The binder covered a mixed surface of helices and loops on basic phospholipase A2 CM-II from Naja mossambica. This surface took in hydrophobic side chains near the N-terminus, a glycine-rich loop, a helix bearing acidic residues and the aromatic loop that follows it. The binder was a 119-residue nanobody (VHH), numbered here sequentially rather than by an antibody scheme. All structures and outcomes were computed, and none was confirmed by experiment.

Target sequence: NLYQFKNMIHCTVPSRPWWHFADYGCYCGRGGKGTAVDDLDRCCQVHDNCYGEAEKLGCWPYLTLYKYECSQGKLTCSGGNNKCAAAVCNCDLVAANCFAGARYIDANYNINLKERCQ

Starting design: QVQLQESGGGLVQPGGSLRLSCAASGFTIEDYNMYWVRQAPEKGLEWVSTIRGASGTTYYKDSVKGRFTVSRDNAKNTLYLQMNSLKPEDAAQYYCARILGKVGPGFYRGQGTQVTVSS

Here is the predicted structure of the unmutated complex.
Amino acid sequence: NLYQFKNMIHCTVPSRPWWHFADYGCYCGRGGKGTAVDDLDRCCQVHDNCYGEAEKLGCWPYLTLYKYECSQGKLTCSGGNNKCAAAVCNCDLVAANCFAGARYIDANYNINLKERCQ
Amino acid sequence: QVQLQESGGGLVQPGGSLRLSCAASGFTIEDYNMYWVRQAPEKGLEWVSTIRGASGTTYYKDSVKGRFTVSRDNAKNTLYLQMNSLKPEDAAQYYCARILGKVGPGFYRGQGTQVTVSS
Repeated sequence: NLYQFKNMIHCTVPSRPWWHFADYGCYCGRGGKGTAVDDLDRCCQVHDNCYGEAEKLGCWPYLTLYKYECSQGKLTCSGGNNKCAAAVCNCDLVAANCFAGARYIDANYNINLKERCQ
Repeated sequence: QVQLQESGGGLVQPGGSLRLSCAASGFTIEDYNMYWVRQAPEKGLEWVSTIRGASGTTYYKDSVKGRFTVSRDNAKNTLYLQMNSLKPEDAAQYYCARILGKVGPGFYRGQGTQVTVSS
């Protein structure tokens, strides 16, 4: 669920508050079209699409509880997850790790969607 | 201030149809993924459908696929749910919802609109 995703982000990117990823580029938090503005925005685009695939399975990621572990900055999805939990856990794990590897560009926070995301 | 107001519920016979509306203010619905969720008495909140932000791609819970259609009118900032072939198990309080952000707890939703299906 969204609370678990927030904690995954904290696990892999402890240096930034979670809300820095809630309104970034064309795909993080809002938007959903246009060309991703950078690598971090592409992480969010992939995550949005991953959630779309889970929804095709009949799973709603925002209320799906899953089992995961954070140890020394390393995320793992546990083996006891059912179909929905496994799908959503993987979406969030990939995104949290993707965020950790991407450069954060302050100018891409809270951009004008009408001008930049067509 | 984000506000959502649902309307269009009512009493319908099995097999009937209803069209729900959700008027949004304080944000542009095209910028966010929007959801329909429902709650029957003594049950938890159940996801019904999604329409993705700018792409407009739609998804449905299996039990409503082929019967329900989510859509929106971006000029009116309004979300719709067309419900056809209604069944008694569809009876519930229906809400439109927007997530607060990509991460973090909670939803914005309105007061809901009641759908009752009776024989």

In the starting model, CDR1 met target R30, G31, W60 and Y62, and framework residues V37 and W47 also lay against target W60. CDR2 followed the target helix from D48 to K56, while CDR3 reached as far as target L2 and W18. This design was the first reference, meaning the best design so far, on which each step was built.

## Step 1: N33H + L100K

N33H + L100K was evaluated, and this binder was predicted to bind more strongly than the reference. In CDR1, N33 had only brushed target Y62, and H33 made similarly light contact with both Y62 and D48. CDR3 position 100 had no steady target contact as leucine or lysine, although binder P105 gained packing against target W18. These small changes did not show which substitution mattered. Both were carried forward.

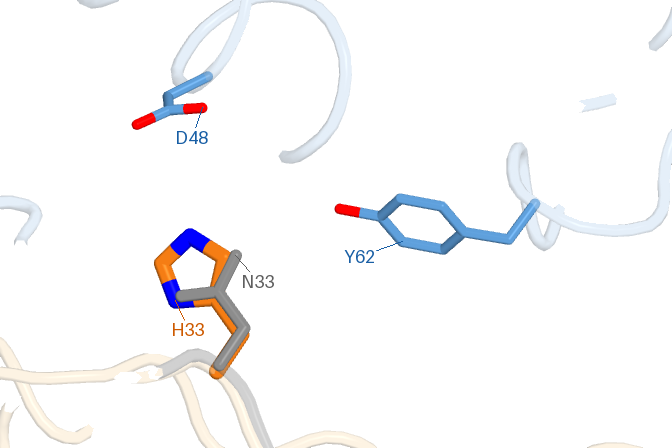
N33H beside target D48 and Y62, with the old side chain in gray, the new one in orange and target residues in blue. Each close-up shows one of several predicted models, with close polar atoms joined by dashes; some don't hold up in repeat predictions, and the text doesn't count them.

## Step 2: R52H + I99H

With R52H + I99H in place, the binder was predicted to hold the target far more loosely. In the reference, R52 in CDR2 had hydrogen-bonded to the backbone of target D48, and I99 in CDR3 had rested against target L2 and Y62. The variant could not be placed reliably, so its contacts were unknown. Histidine is shorter than arginine and more polar than isoleucine, and either difference may have hurt. The pair was dropped.

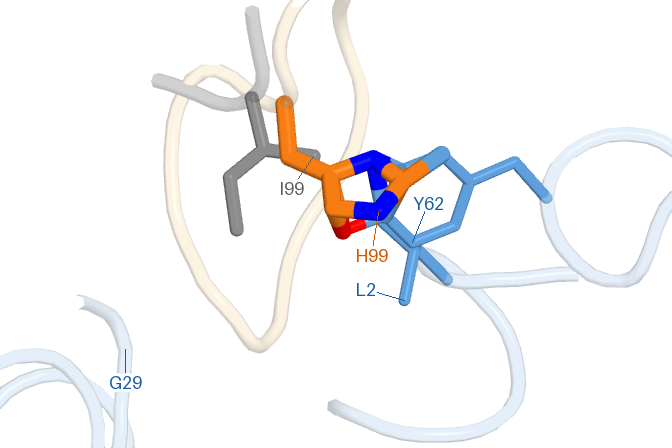
I99H with target L2, G29 and Y62.

## Step 3: I99A + K102R

I99A + K102R, both in CDR3, had a roughly neutral influence on predicted binding. The small A99 kept contact with target Y62 but lost L2. K102 had formed a salt bridge with target D23, whereas R102 paired with target D48 and lay against G29. Binder H33 and R52 also gained polar contacts with target D48, while P105 lost target W18. The added polar contacts may have offset the lost packing. The reference was unchanged.

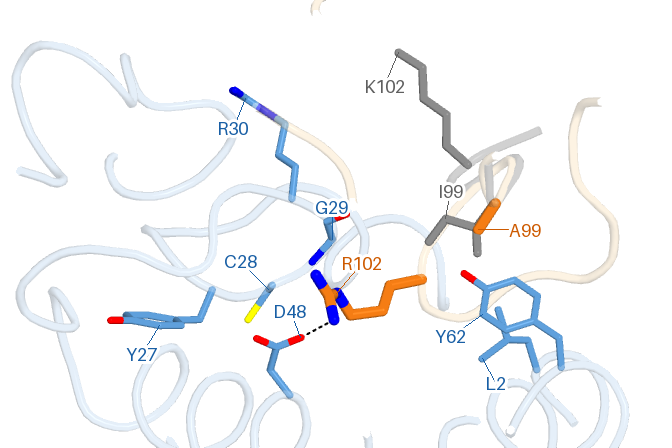
K102R and I99A, with the old binder laid onto the new pose, near target L2, G29, D48 and Y62.

## Step 4: T50R + R52N

Predicted binding for T50R + R52N was far worse than that of the reference. Both CDR2 positions had faced the acidic helix, T50 touching target E55 and R52 bonding to the backbone of target D48. No trustworthy pose emerged. An arginine at position 50 apparently could not stand in for the one removed from 52, and its bulk may have done separate harm. Neither substitution was kept.

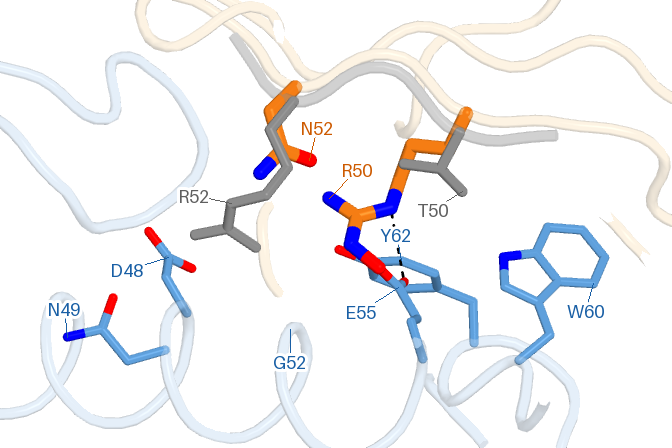
T50R and R52N with target D48, E55, W60 and Y62.

## Step 5: T28Q + P105F

Against the reference, T28Q + P105F roughly tied on predicted affinity. CDR1 position 28 made no lasting target contact in either form. In CDR3, F105 covered the same target residues as proline had (L2, Y3, K6 and W18), but a backbone hydrogen bond to Y3 disappeared. Binder H33 and R52 gained contacts with target D48. The larger ring brought no evident advantage in this pairing, and the reference stayed.

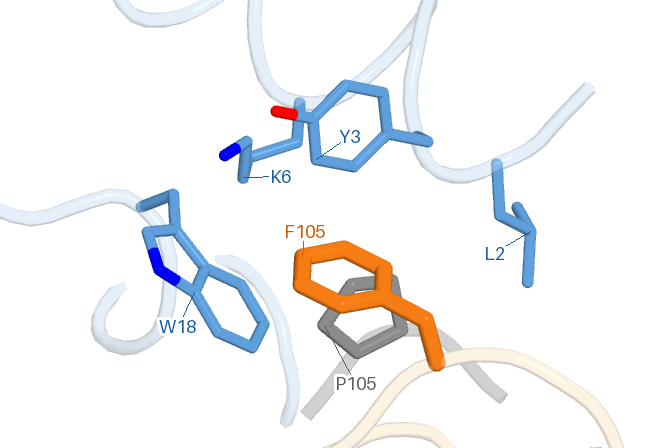
P105F with target L2, Y3, K6 and W18.

## Step 6: A54S + K102R

As a variant of the reference, A54S + K102R was predicted to be a stronger binder. In CDR2, S54 kept alanine's contact with target K33 and added a backbone-to-backbone hydrogen bond with target G31. R102 replaced the lysine's salt bridge to target D23 with packing against A22 and D23 and a hydrogen bond to Y109. Arginine's broad, hydrogen-donating tip plausibly suited this spot, but it had settled elsewhere in step 3, so its contribution seemed to depend on context. The pair entered the reference.

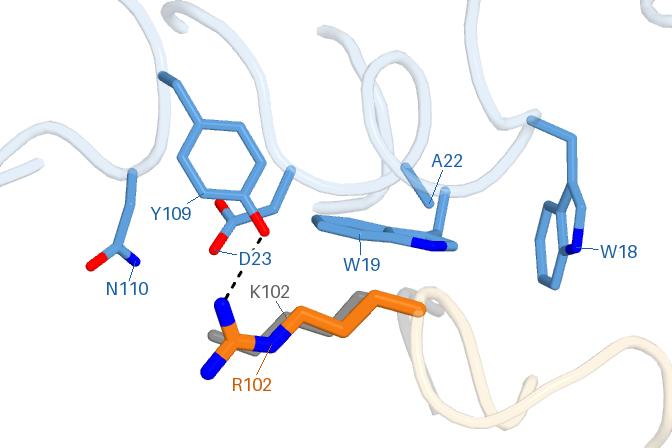
K102R among target W18, A22, D23 and Y109.

## Step 7: S54G + P105L

S54G + P105L was evaluated next, and its computed binding was stronger than the reference's. G54 only grazed target G31, G32 and K33, giving up serine's backbone bond. L105 retained contact with target L2, Y3, K6 and W18 but lost the backbone bond to Y3. The contacts alone therefore did not explain the gain, though leucine may have fitted this largely hydrophobic patch more closely. This variant became the reference.

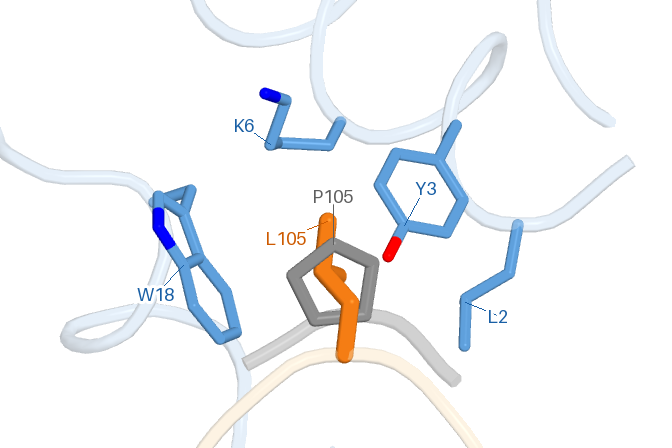
P105L with target L2, Y3, K6 and W18.

## Step 8: R52T + G104I

Once R52T + G104I was introduced, the binder was expected to bind far more loosely. R52 had held target D48 through packing, a salt bridge and a hydrogen bond to its backbone, while G104 in CDR3 had skimmed target W18. The variant's placement was uncertain. Threonine has neither the reach nor the charge of arginine, and this result echoed the other R52 replacements, although each had come with a second substitution. The pair was discarded.

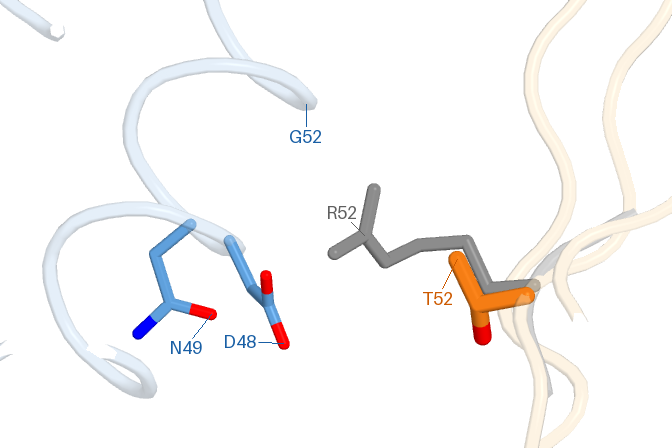
R52T with target D48, N49 and G52.

## Step 9: G101S + L105V

G101S + L105V within CDR3 disfavored binding in the model. Position 101 stayed marginal, its faint contacts moving from target W18 and A22 to A22 and G29. V105 kept target Y3 and K6 but lost L2 and W18, suggesting that valine was too short to span the patch. Binder R102 also lost its bond to target Y109, and F107 its contact with target Y62. The reference was retained.

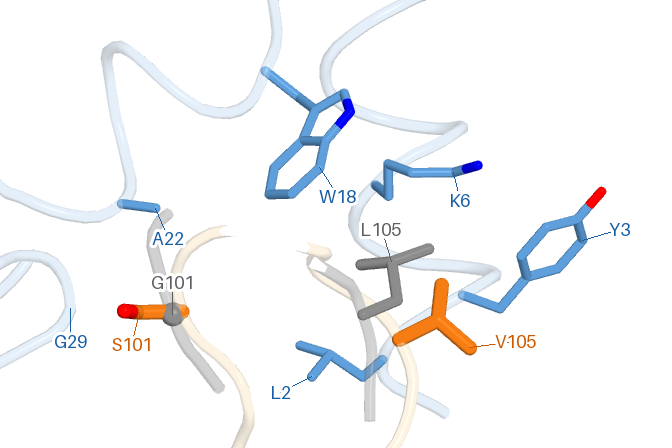
L105V and G101S with target L2, Y3, K6, W18, A22 and G29.

## Step 10: G54Y + R102P

Computed binding for G54Y + R102P was worse than that of the reference. Y54 lay more fully against target G31, G32 and K33 than glycine had. P102 touched target A22, C28 and G29, but lacked arginine's salt bridge to D23 and hydrogen bond to Y109. Binder H33 gained contacts, while L105 lost target L2 and F107 lost target Y62. The losses along CDR3 probably outweighed the new packing, and the pair was set aside.

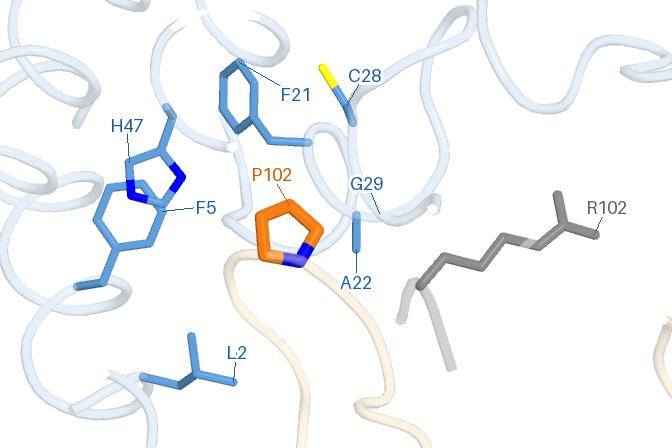
R102P, with the old binder laid onto the new pose, near target A22, C28 and G29.

## Step 11: Y35H + G53R

Against the reference, Y35H + G53R lost on predicted affinity. In CDR1, H35 still touched target W60 and Y62, but the hydrogen bond moved from Y62 to W60. In CDR2, where glycine had made only glancing contact, R53 engaged target Y27, R30, G31 and G32 and formed a salt bridge with D48. Meanwhile, binder T50 and R102 lost their hydrogen bonds to target E55 and Y109, respectively. The new contacts seemed to come at the expense of established ones, and neither substitution was kept.

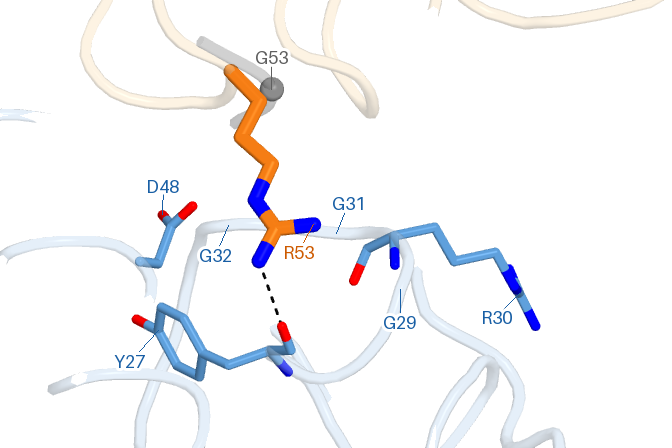
G53R with target Y27, R30, G31, G32 and D48.

## Step 12: G53I + S55P

The CDR2 variant G53I + S55P was modelled as a weaker binder. I53 replaced glycine's light touch with packing against target G31, G32 and K33, while P55 lost serine's faint contact with target G32. Binder D31 lost its backbone bond to target G31 and its contact with target L113, and R52 no longer packed against target D48. As in step 11, bulk at position 53 may have unsettled its neighbors, though proline could also have strained the loop. The reference stood.

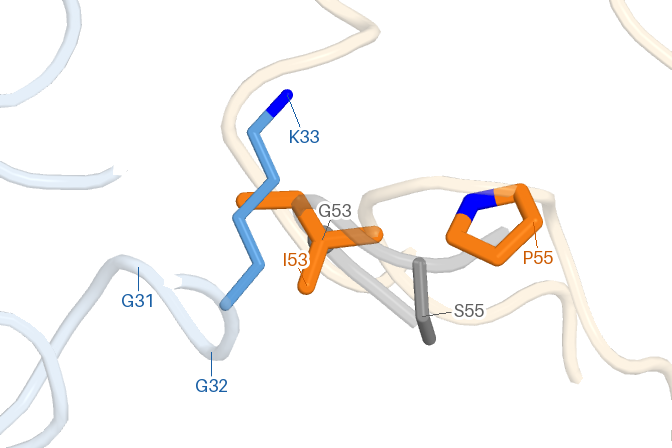
G53I and S55P with target G31, G32 and K33.

## Step 13: G54S + R102K

G54S + R102K was evaluated and predicted to bind far more weakly than the reference. The pose shifted. S54 rested against target K33, while K102 lost arginine's links to target D23 and Y109 and only brushed W18 and A22. Binder V103 gained target F5 and W18, but L105 lost target L2 and K6. Both restored residues had served in earlier references, so the large drop suggested that their effects depended on the surrounding sequence. They were not carried forward.

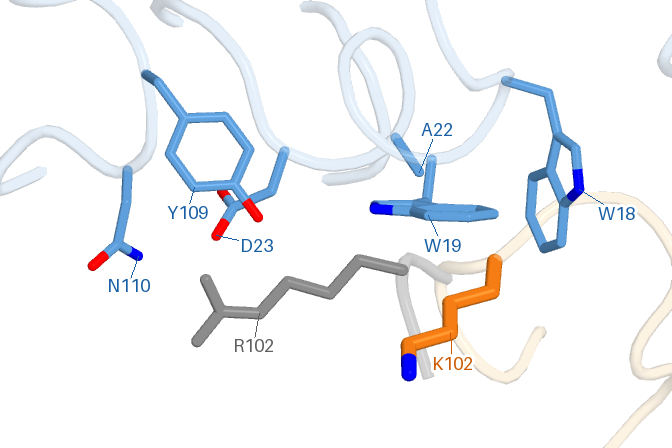
R102K among target W18, A22, D23 and Y109.

## Step 14: T50K + Y59N

With T50K + Y59N, the binder was predicted to bind far more loosely. K50 exchanged threonine's hydrogen bond to target E55 for a salt bridge. Y59 in CDR2 had lain across target G52, E55 and K56, whereas the smaller N59 scarcely reached E55. The pose shifted, and binder R52 lost its hold on target D48. The new charge pair apparently could not make up for these losses along the helix, and the reference was kept.

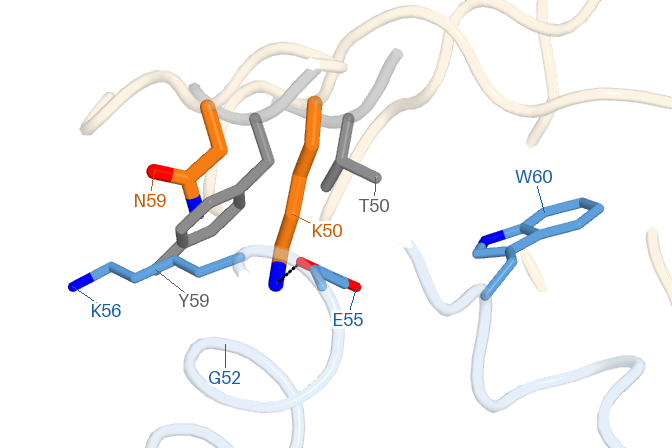
Y59N and T50K with target G52, E55, K56 and W60.

## Step 15: G104M + F107L

G104M + F107L in CDR3 disfavored predicted binding. M104, like glycine, only skimmed target W18, and L107 touched target W60 and Y62 as phenylalanine had. CDR2 even gained backbone bonds to target G31 and G32, so the contacts did not account for the decline. Loss of aromatic packing at 107 or of glycine's flexibility at 104 might have been responsible. The pair was dropped.

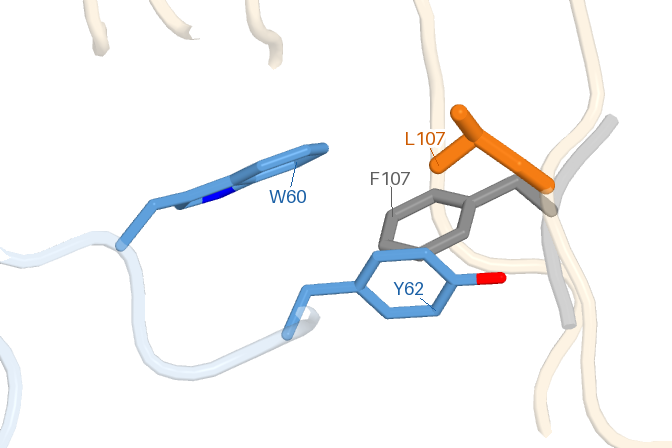
F107L with target W60 and Y62.

## Step 16: R102Y + G104A

Predicted binding for R102Y + G104A was worse than that of the reference. Y102 settled against target W18 and A22, without arginine's salt bridge to D23 or hydrogen bond to Y109. A104 lost glycine's slight contact with target W18. Binder V103 picked up that tryptophan, while L105 lost both it and target K6. Aromatic packing seemed a poor exchange for the polar contacts, although alanine may also have altered the loop. The reference was unchanged.

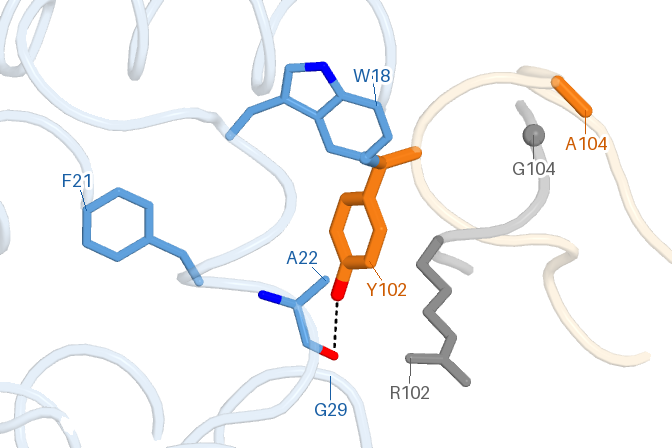
R102Y and G104A, with the old binder laid onto the new pose, near target W18, F21, A22 and G29.

## The final design and the target's preferences

The best design came from step 7 and differed from the start by N33H + A54G + L100K + K102R + P105L. It was predicted to bind far better than the starting design, and its interface was modelled with confidence.

Final design: QVQLQESGGGLVQPGGSLRLSCAASGFTIEDYHMYWVRQAPEKGLEWVSTIRGGSGTTYYKDSVKGRFTVSRDNAKNTLYLQMNSLKPEDAAQYYCARIKGRVGLGFYRGQGTQVTVSS

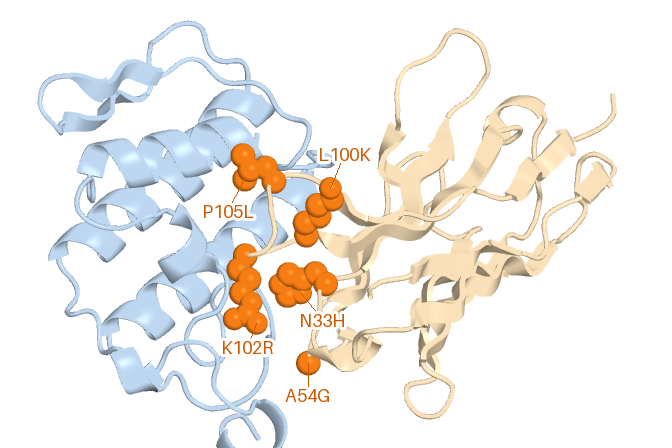
The whole final complex, with the target in pale blue, the binder in pale orange and side chains that differ from the start as orange spheres.

Because substitutions came in pairs, preferences at single positions remained inferences. Along the acidic helix, the predictions favored a long, positive R52 against target D48, a small, hydrogen-bonding T50 at target E55, and an aromatic Y59 across the helix surface. Around target W60 and Y62, they favored the aromatic and aliphatic cluster of binder Y35, V37, W47, I99 and F107. In CDR3, the favored combination was arginine at 102, reaching target D23 and Y109, and leucine at 105, spanning target L2, Y3, K6 and W18. The glycine-rich loop was held by binder Y32 against target R30 and a backbone bond from binder D31 to target G31.

The predictions disfavored variants that replaced R52 or R102, put a long positive side chain at 50, or shrank Y35, Y59, L105 or F107. Variants that enlarged the binder's glycines at 53, 54, 101 or 104 also fared worse. Overall, they favored keeping those loop positions small and preserving established contacts over adding new ones at their expense.